# Editing an antibody against a YscG family protein

The target was a YscG family type III secretion protein from Shewanella: MNELSFQQQAALTAKLFRLGNEPEASQQLIQCLNILEQNHKNILSSVQMQQTIGLALQAQENQDWLGLADYLEYEMVALIHS

The starting antibody Fv, numbered sequentially along each chain, was: VH: QVQLVQSGAEVKKPGSSVKVSCKASGYRALLGTAHWVRQAPGQGLEWMGWILPYSGNTQYNEKFKGRVTITADKSTSTAYMELSSLRSEDTAVYYCARLLLLVMYWGQGTTVTVSS VL: DIQMTQSPSSLSASVGDRVTITCKASQNINGLLAWYQQKPGKAPKSLISSASRLQSGVPSRFSGSGSGTDFTLTISSLQPEDFATYFCQQQYSDSYTFGQGTKVEIK

Predicted structure:
């Protein structure tokens, strides 16, 4: 299995959410979070990333798919590159 | 949250194998690594290895490498640990645990007793 | 592998005492340290992640601190329900090693 970067995986997942394919997007969200733990532990432990993940998961609970896509592709990616 | 339910207690003879299961349920059952940790009577916690169920990737404690096999079934959200060539010093409680966003959630433990 | 050394191995204290448990890593672990509480016959319970992040439902009398190689778990006012064994764990390397544990007994 080819492993995507967080940015690549987040972009794929965000696209699926924006296209309304939420079942597949929700599966791909799991991989986004797994990449954070496997490859980005220091950023994952930061207050800023923890807060952003919390907002993203709340968006998921509220079925705010567009907000969730933005958290993934823009907010979390920015934290990884900071 | 994730809930972890392990298979029941086992009594084994030296030289045999044991396979313990750990079923994850909850909203994010495939998130994070699944760990196996054992605790001999009166002793501390000993990390045995992990699997990432999403990919099948594993890491093992060198002490157990060659005797321990950790597997996962993604479709049932179940992880397994098999320990072979059992010895009396393998008598312990075996815990599965799930590391989710740097927080460890623990199963109830499975007692394995190895006696002749 | 990263060795985690706790001290003391056991202690006795009175209700209301301030209790301090230390955990030393054999190398810098970038604050990737967890603390667990384990009561007899029970699975461990997460108290603190990332050295200082208190878990939901854990009383505020528990706190964690430290960086680099030296970490501390503090109970500001010991309660009878705090009788337990406490473990640290590093999460920096793929081996996820534990400290040997600290048993806290209430006088």
């Amino acid at each position: 299995m080819n492993e995507l970067s967080f940015q690549q995986q987040a972009a794929l997942t965000a696209k699926l959410f924006r296209l309304g394919n939420e079942p597949e997007a929700s599966q791909q969200l799991i991989q986004c979070l797994n990449i954070l733990e496997q490859n980005h532990k220091n950023i994952l432990s930061s207050v800023q990333m923890q807060q952003t993940i919390g907002l993203a998961l709340q968006a998921q609970e509220n079925q705010d798919w567009l907000g969730l896509a933005d958290y993934l592709e823009y907010e979390m990616v920015a934290l990884i590159h900071s | 949250q994730v809930q972890l339910v392990q298979s029941g207690a086992e009594v084994k003879k030296p030289g045999s194998s044991v396979k313990v299961s750990c079923k994850a349920s909850g909203y994010r059952a495939l998130l994070g690594t699944a760990h196996w940790v054992r605790q001999a009577p009166g002793q501390g916690l000993e990390w045995m290895g992990w699997i990432l169920p999403y990919s099948g990737n594993t890491q093992y404690n060198e002490k157990f490498k060659g005797r321990v096999t950790i597997t996962a079934d993604k479709s049932t959200s179940t992880a397994y640990m098999e320990l072979s060539s059992l010895r009396s010093e393998d008598t312990a409680v075996y815990y599965c645990a799930r590391l989710l966003l740097l927080v460890m959630y623990w199963g109830q433990g499975t007692t394995v007793t190895v006696s002749s | 592998d990263i060795q985690m050394t706790q001290s003391p191995s056991s202690l006795s204290a009175s209700v209301g005492d301030r209790v301090t448990i230390t955990c030393k890593a054999s190398q810098n672990i970038n604050g990737l340290l967890a603390w667990y509480q384990q009561k007899p016959g029970k699975a461990p319970k997460s108290l603190i992640s990332s050295a200082s992040r208190l878990q939901s439902g854990v009383p505020s009398r528990f706190s964690g601190s430290g960086s680099g190689t030296d970490f501390t778990l503090t109970i500001s006012s010991l309660q009878p329900e705090d009788f337990a064994t406490y473990f640290c764990q590093q999460q920096y390397s793929d081996s996820y090693t534990f400290g040997q544990g600290t048993k806290v007994e209430i006088k």

All structures and effects described here were computed, from predicted complexes assessed at their interface, rather than measured.

## Round 1: heavy-chain L52F

We began with heavy-chain L52F, and computed binding went down sharply. The leucine, in CDR-H2, had rested against target N34 and Q38. With phenylalanine, no reliable complex emerged. A rigid aromatic ring may have been too bulky there, and the starting design remained the running best.

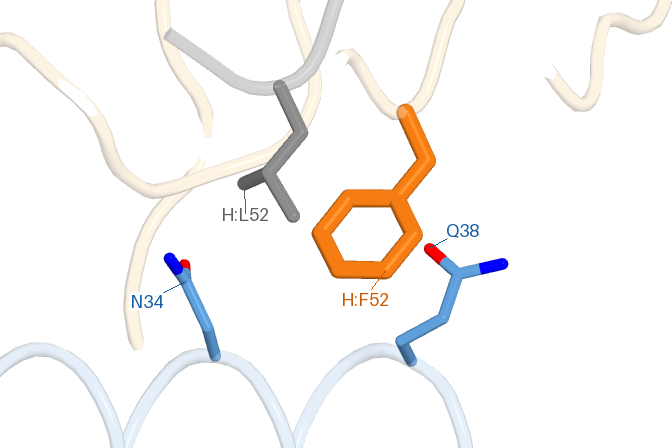
Heavy-chain L52F beside target N34 and Q38, with the old side chain gray, the new one orange and target residues blue. Each close-up shows one of several predicted models, with close polar atoms joined by dashes; the description keeps to bonds found in a majority of the models.

## Round 2: heavy-chain G32Q

Heavy-chain G32Q, in CDR-H1, also sent computed binding far down. The glycine had hydrogen-bonded to target N34 through its backbone, whereas the glutamine variant could not be placed with confidence. Glycine lets a backbone approach its partner closely, and a side chain may have prevented that. We kept the glycine.

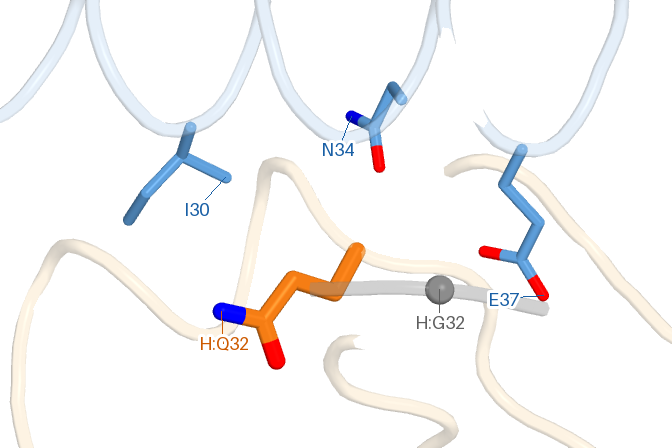
Heavy-chain G32Q with target I30, N34 and E37.

## Round 3: heavy-chain G32N

With heavy-chain G32N, computed binding again went down steeply, and the edit was dropped. Asparagine is shorter than glutamine and adopts some of glycine's unusual backbone angles, yet it gave no trustworthy model either. The close approach to target N34 apparently had no room even for this smaller amide.

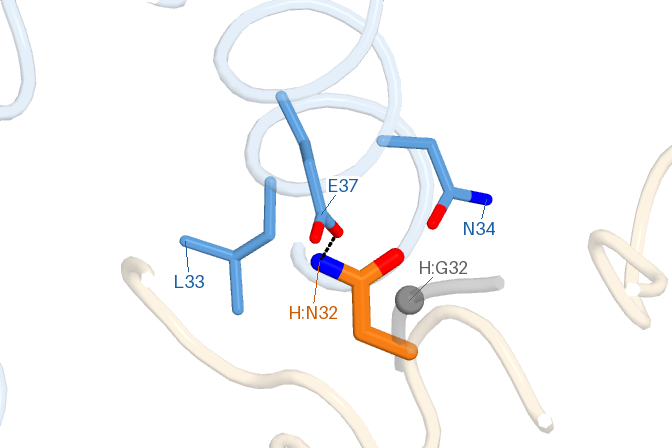
Heavy-chain G32N with target L33, N34 and E37.

## Round 4: heavy-chain L30H

Next came heavy-chain L30H, which took computed binding down a long way. This CDR-H1 leucine had lain against target I30, one aliphatic side chain on another. Histidine left the complex uncertain, perhaps because a flat, polar ring fitted that surface poorly. The leucine stayed.

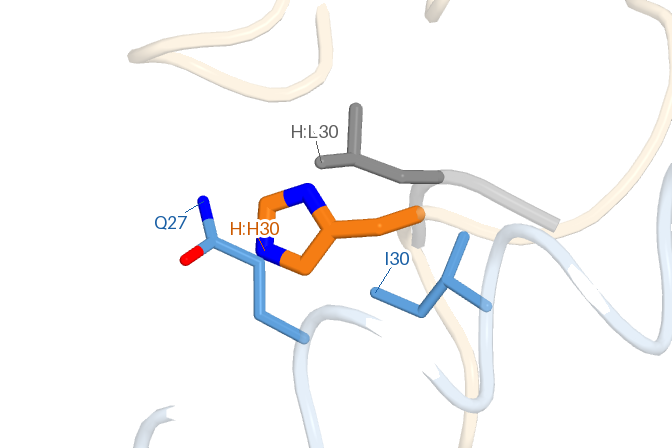
Heavy-chain L30H near target Q27 and I30.

## Round 5: heavy-chain L31Q

One position along, heavy-chain L31Q drove computed binding far down and was discarded. The leucine had made a hydrophobic contact with target L33, and no dependable structure was found for its replacement. Burying an amide against a leucine means giving up water without gaining a hydrogen-bond partner, which may explain the loss.

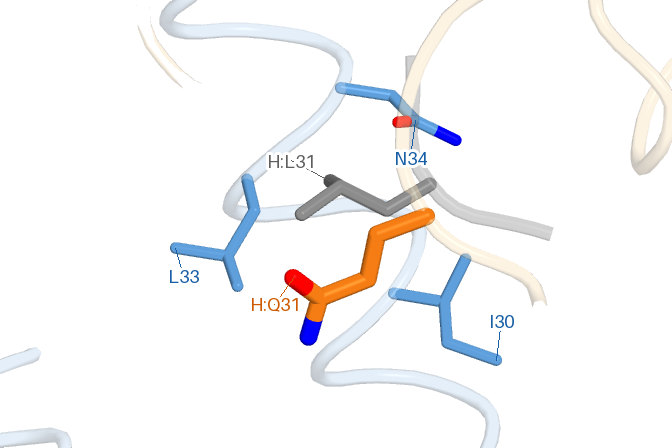
Heavy-chain L31Q among target I30, L33 and N34.

## Round 6: heavy-chain L99R

In CDR-H3, heavy-chain L99R made computed binding go down severely. The leucine had leaned on target E37, so a salt bridge might have seemed within reach, but the arginine variant never settled convincingly on the target. Its length, or repulsion from nearby target K41, could have been responsible. The starting design still stood.

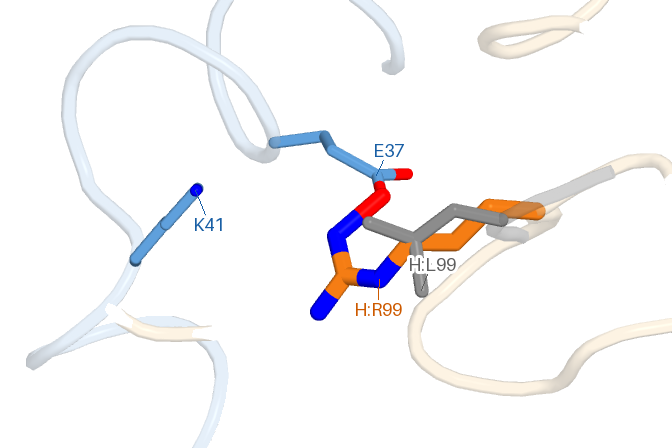
Heavy-chain L99R with target E37 and K41.

## Round 7: heavy-chain R28M

Back in CDR-H1, we tested heavy-chain R28M, and computed binding went up. The arginine had only grazed target L57 and Q60. Methionine instead nestled against target L29, I30 and L33, joining the hydrophobic patch that heavy-chain L30 and L31 already used. A flexible, nonpolar side chain probably suited this greasy stretch of helix better than a charged one. This design became the running best.

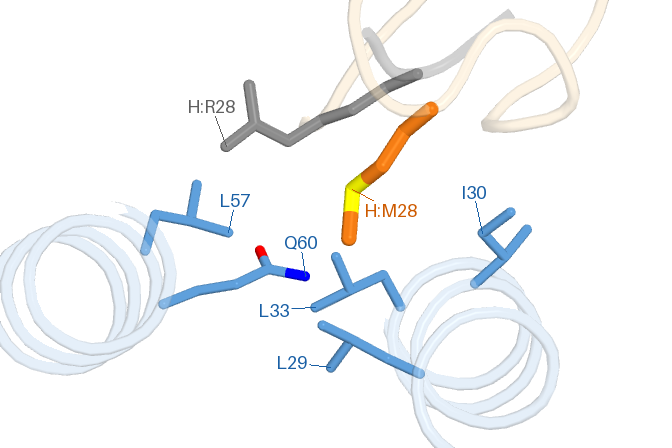
Heavy-chain R28M with target L29, I30, L33, L57 and Q60.

## Round 8: heavy-chain L31F and light-chain S93P

When heavy-chain L31F was paired with light-chain S93P, computed binding went down. The phenylalanine kept leucine's contact with target L33 and reached N34 as well. In CDR-L3, the serine had scarcely met target K41, while the proline formed a backbone hydrogen bond to it. Heavy-chain L101 also picked up target I53, and heavy-chain L102 picked up target K41.

These added contacts did not explain the decline, and neither edit could be blamed alone. We carried neither forward.

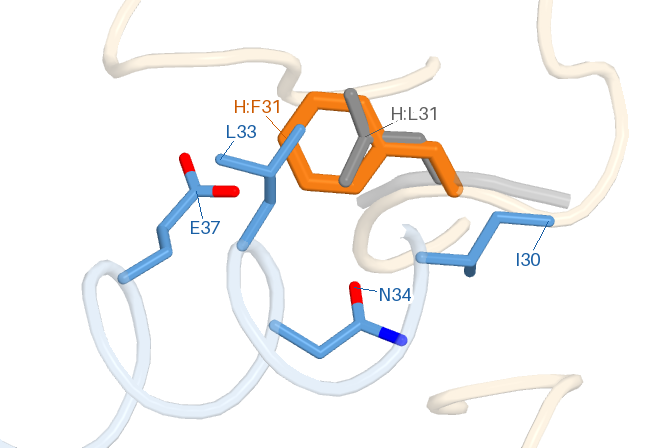
Heavy-chain L31F with target I30, L33, N34 and E37.

## Round 9: light-chain L32V

Light-chain L32V, in CDR-L1, left computed binding about level. Valine sat against target K41, as leucine had. Elsewhere, light-chain S50 gained contact with target S45, while heavy-chain L101 lost target L44. Either aliphatic residue seemed adequate beside the lysine, and the running best kept its leucine.

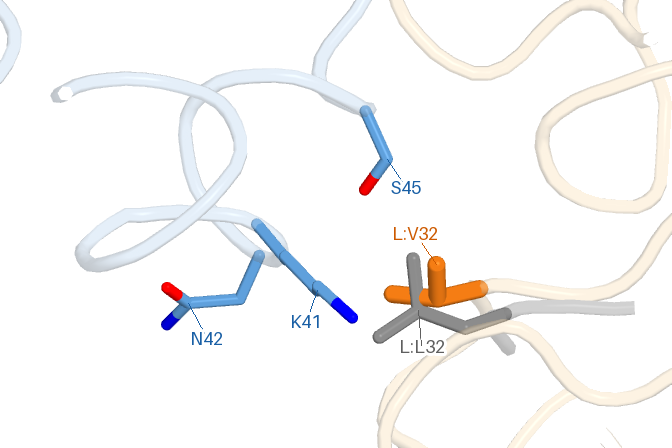
Light-chain L32V with target K41, N42 and S45.

## Round 10: heavy-chain L30V

The same substitution in CDR-H1, heavy-chain L30V, brought computed binding down sharply. Valine still touched target I30, but heavy-chain M28 lost target L29, and heavy-chain L102 lost a backbone hydrogen bond to target E37. Together with the histidine result, this suggested that leucine's particular shape helped seat the loop, since hydrophobicity alone was not enough. We set the edit aside.

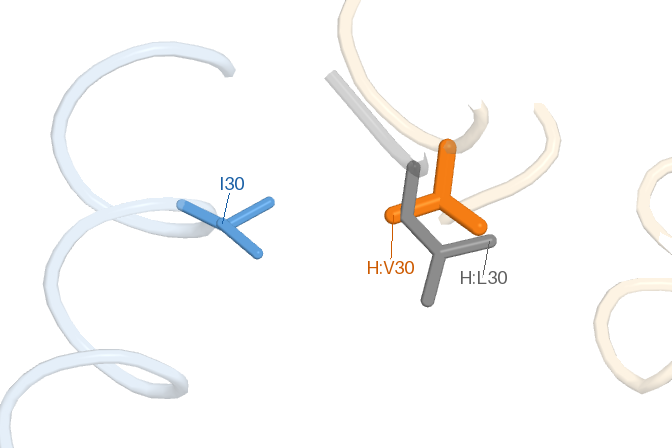
Heavy-chain L30V beside target I30.

## Round 11: light-chain G31K and Y92N

With light-chain G31K and Y92N together, computed binding went up. Position 31, in CDR-L1, had no consistent target contact as glycine or lysine. Position 92, in CDR-L3, merely brushed target K41 as tyrosine or asparagine.

The new contacts appeared elsewhere: light-chain N30 hydrogen-bonded to target N42, and light-chain S50 met target S45. The pair may have adjusted how the loops lay against this polar region, though we could not divide the credit. Both edits entered the running best.

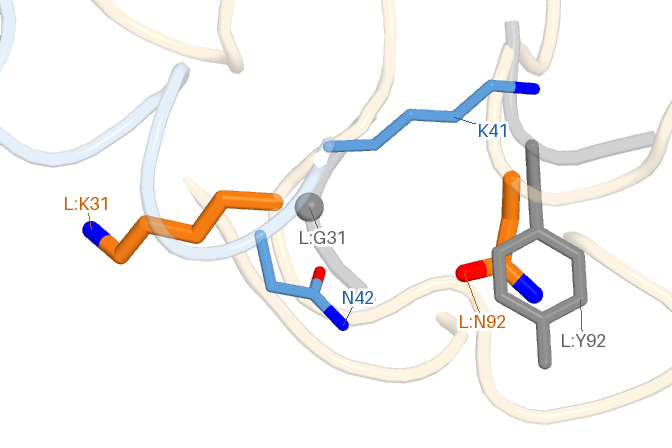
Light-chain G31K and Y92N with target K41 and N42.

## Round 12: heavy-chain G32L

Computed binding went far down with heavy-chain G32L. Glycine's backbone hydrogen bond to target N34 gave way to a leucine contact with target I30. Heavy-chain L101 gained target I53, but heavy-chain M28 came away from target L29 and L33, and heavy-chain L31 also lost target L33. The added side chain seemed to push CDR-H1 off its hydrophobic patch, so this nonpolar replacement was dropped like the polar ones.

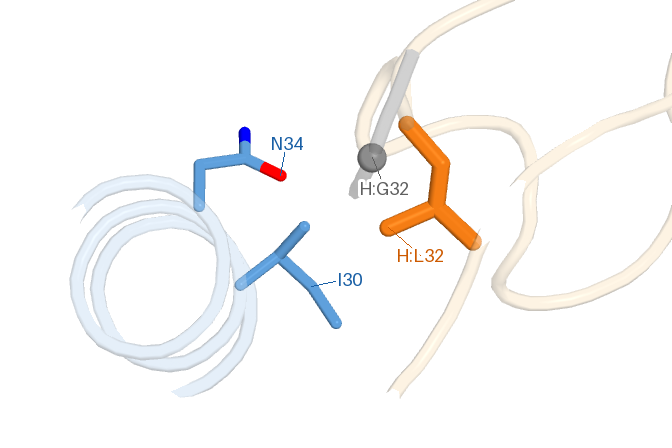
Heavy-chain G32L with target I30 and N34, shown with the old binder laid onto the new pose.

## Round 13: heavy-chain L100Q

For heavy-chain L100Q, in CDR-H3, computed binding went up. Both leucine and glutamine made only glancing contact with target E37, but neighbouring heavy-chain L101 moved from target L44 to target L33. Glutamine may have suited a position near a charged residue, or helped the loop resettle; its own contacts did not account for the gain. It joined the running best.

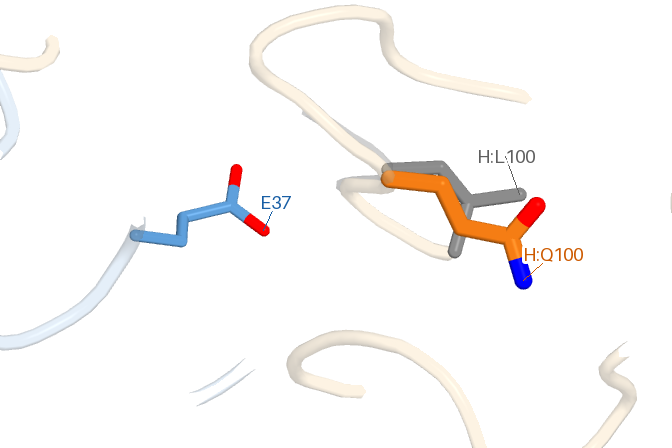
Heavy-chain L100Q beside target E37.

## Round 14: heavy-chain Y27Q

After heavy-chain Y27Q, computed binding was essentially unchanged. This CDR-H1 tyrosine had lain against target Q60 and hydrogen-bonded to it, whereas glutamine found no lasting partner. Heavy-chain L101 gained target I53 and lost its backbone hydrogen bond to target E37. The tyrosine's contact therefore looked dispensable, but with nothing gained overall, we retained it.

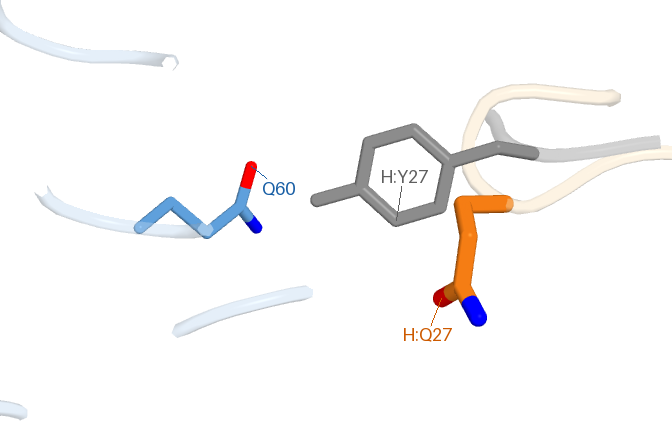
Heavy-chain Y27Q near target Q60.

## Round 15: heavy-chain G32P

Heavy-chain G32P pulled computed binding down heavily. In place of glycine's hydrogen bond to target N34, we had no credible bound structure. Proline adds bulk, restricts the backbone and lacks an amide hydrogen. Since glutamine, asparagine and leucine had also fared badly, the simplest inference was that this site needed glycine's small size or flexibility. Glycine stayed.

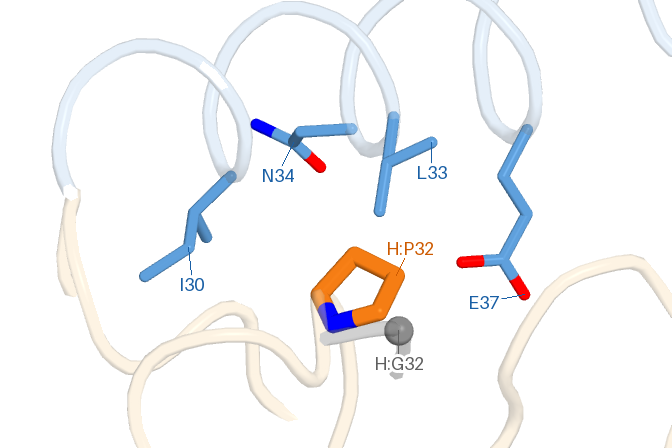
Heavy-chain G32P with target I30, L33, N34 and E37.

## Round 16: heavy-chain L99T and L102Y

Combining heavy-chain L99T and L102Y made computed binding go down steeply. In CDR-H3, L99 had rested on target E37, while L102 had covered target L44 and S45 and bonded to E37 through its backbone. The variant could not be positioned reliably. The small, polar threonine, the bulky tyrosine or both might have spoiled the fit, and neither was kept.

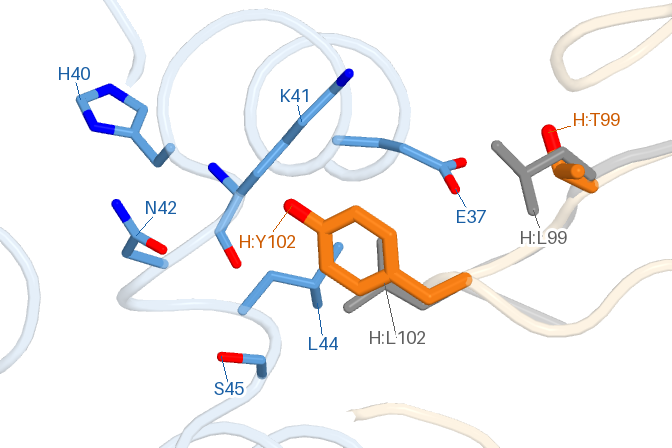
Heavy-chain L99T and L102Y, laid onto the earlier design's pose, with target E37, H40, K41, N42, L44 and S45.

## Round 17: heavy-chain Y54A

Computed binding held roughly steady with heavy-chain Y54A, in CDR-H2. The tyrosine had spread across target I30 and Q31, while alanine only skimmed target N34. Heavy-chain L101 again picked up target I53. The ring apparently contributed little, or its loss was offset, and the running best stayed as it was.

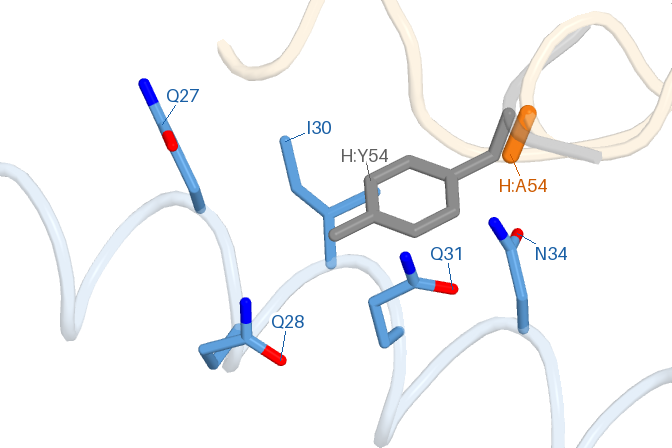
Heavy-chain Y54A with target Q27, Q28, I30, Q31 and N34.

## Round 18: heavy-chain Y27K and Y54D

Heavy-chain Y27K with Y54D produced no clear change in computed binding. The lysine exchanged tyrosine's contacts with target Q60 for a salt bridge to target E61. The aspartate kept contact with target Q31 but not I30. Meanwhile, heavy-chain M28 gained target L57, heavy-chain L101 gained target I53, and heavy-chain L30 lost target I30. The gains and losses may have cancelled, and exposed salt bridges often add little. Neither edit was adopted.

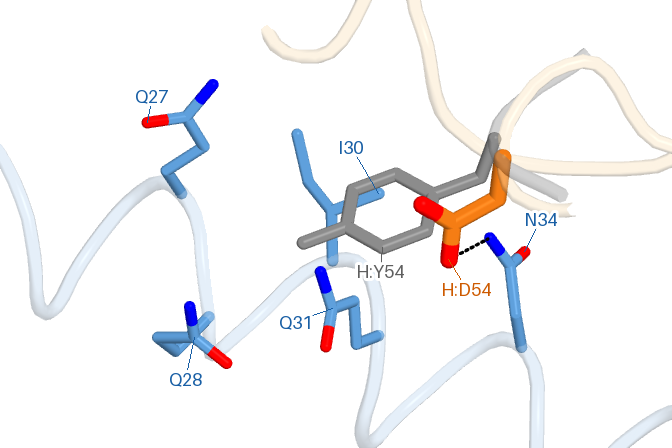
Heavy-chain Y54D with target Q27, Q28, I30, Q31 and N34.

## What the target wants from a binder

The overall best came from round 13 and carried heavy-chain R28M and L100Q with light-chain G31K and Y92N. Its computed binding was far above the start, and its interface was predicted with confidence.

Its sequence was: VH: QVQLVQSGAEVKKPGSSVKVSCKASGYMALLGTAHWVRQAPGQGLEWMGWILPYSGNTQYNEKFKGRVTITADKSTSTAYMELSSLRSEDTAVYYCARLQLLVMYWGQGTTVTVSS VL: DIQMTQSPSSLSASVGDRVTITCKASQNINKLLAWYQQKPGKAPKSLISSASRLQSGVPSRFSGSGSGTDFTLTISSLQPEDFATYFCQQQNSDSYTFGQGTKVEIK

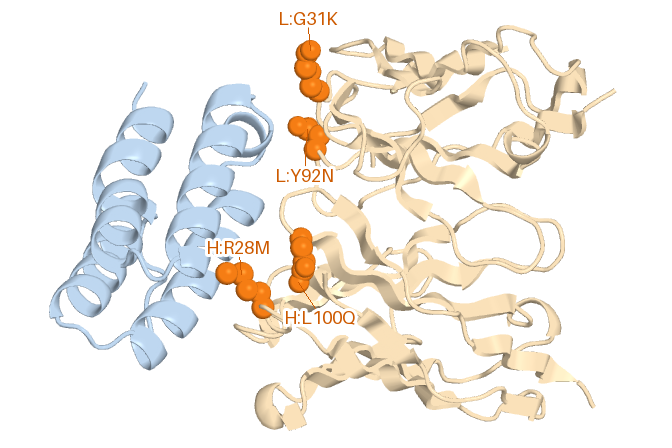
The whole final complex, with the target pale blue, the binder pale orange and side chains that differ from the start as orange spheres.

The predictions favored nonpolar side chains over target L29, I30 and L33: methionine at heavy-chain 28 and leucines at 30 and 31. Beside them, they favored glycine at heavy-chain 32, with its backbone bonded to target N34. Leucine was also preferred at heavy-chain 52, against target Q38, and at 99, against target E37. Heavy-chain L101 and L102 offered backbone hydrogen bonds to that glutamate, with glutamine preferred over leucine at neighbouring position 100.

Around target K41, N42 and S45, the favored design used hydrogen bonds from light-chain N30, R53, Q91 and Y96, although those residues were never varied. Light-chain K31 and N92 were supported only as a pair. There was latitude at heavy-chain 27 and 54, and light-chain 32 accepted either leucine or valine.

The predictions argued against replacing heavy-chain G32, putting polar residues at heavy-chain 30 or 31, shortening 30 to valine, enlarging 52 to phenylalanine, or placing arginine at 99. Above all, they favored a close fit on the hydrophobic patch with the backbone hydrogen bonds intact; extra contacts alone did not reliably raise computed binding.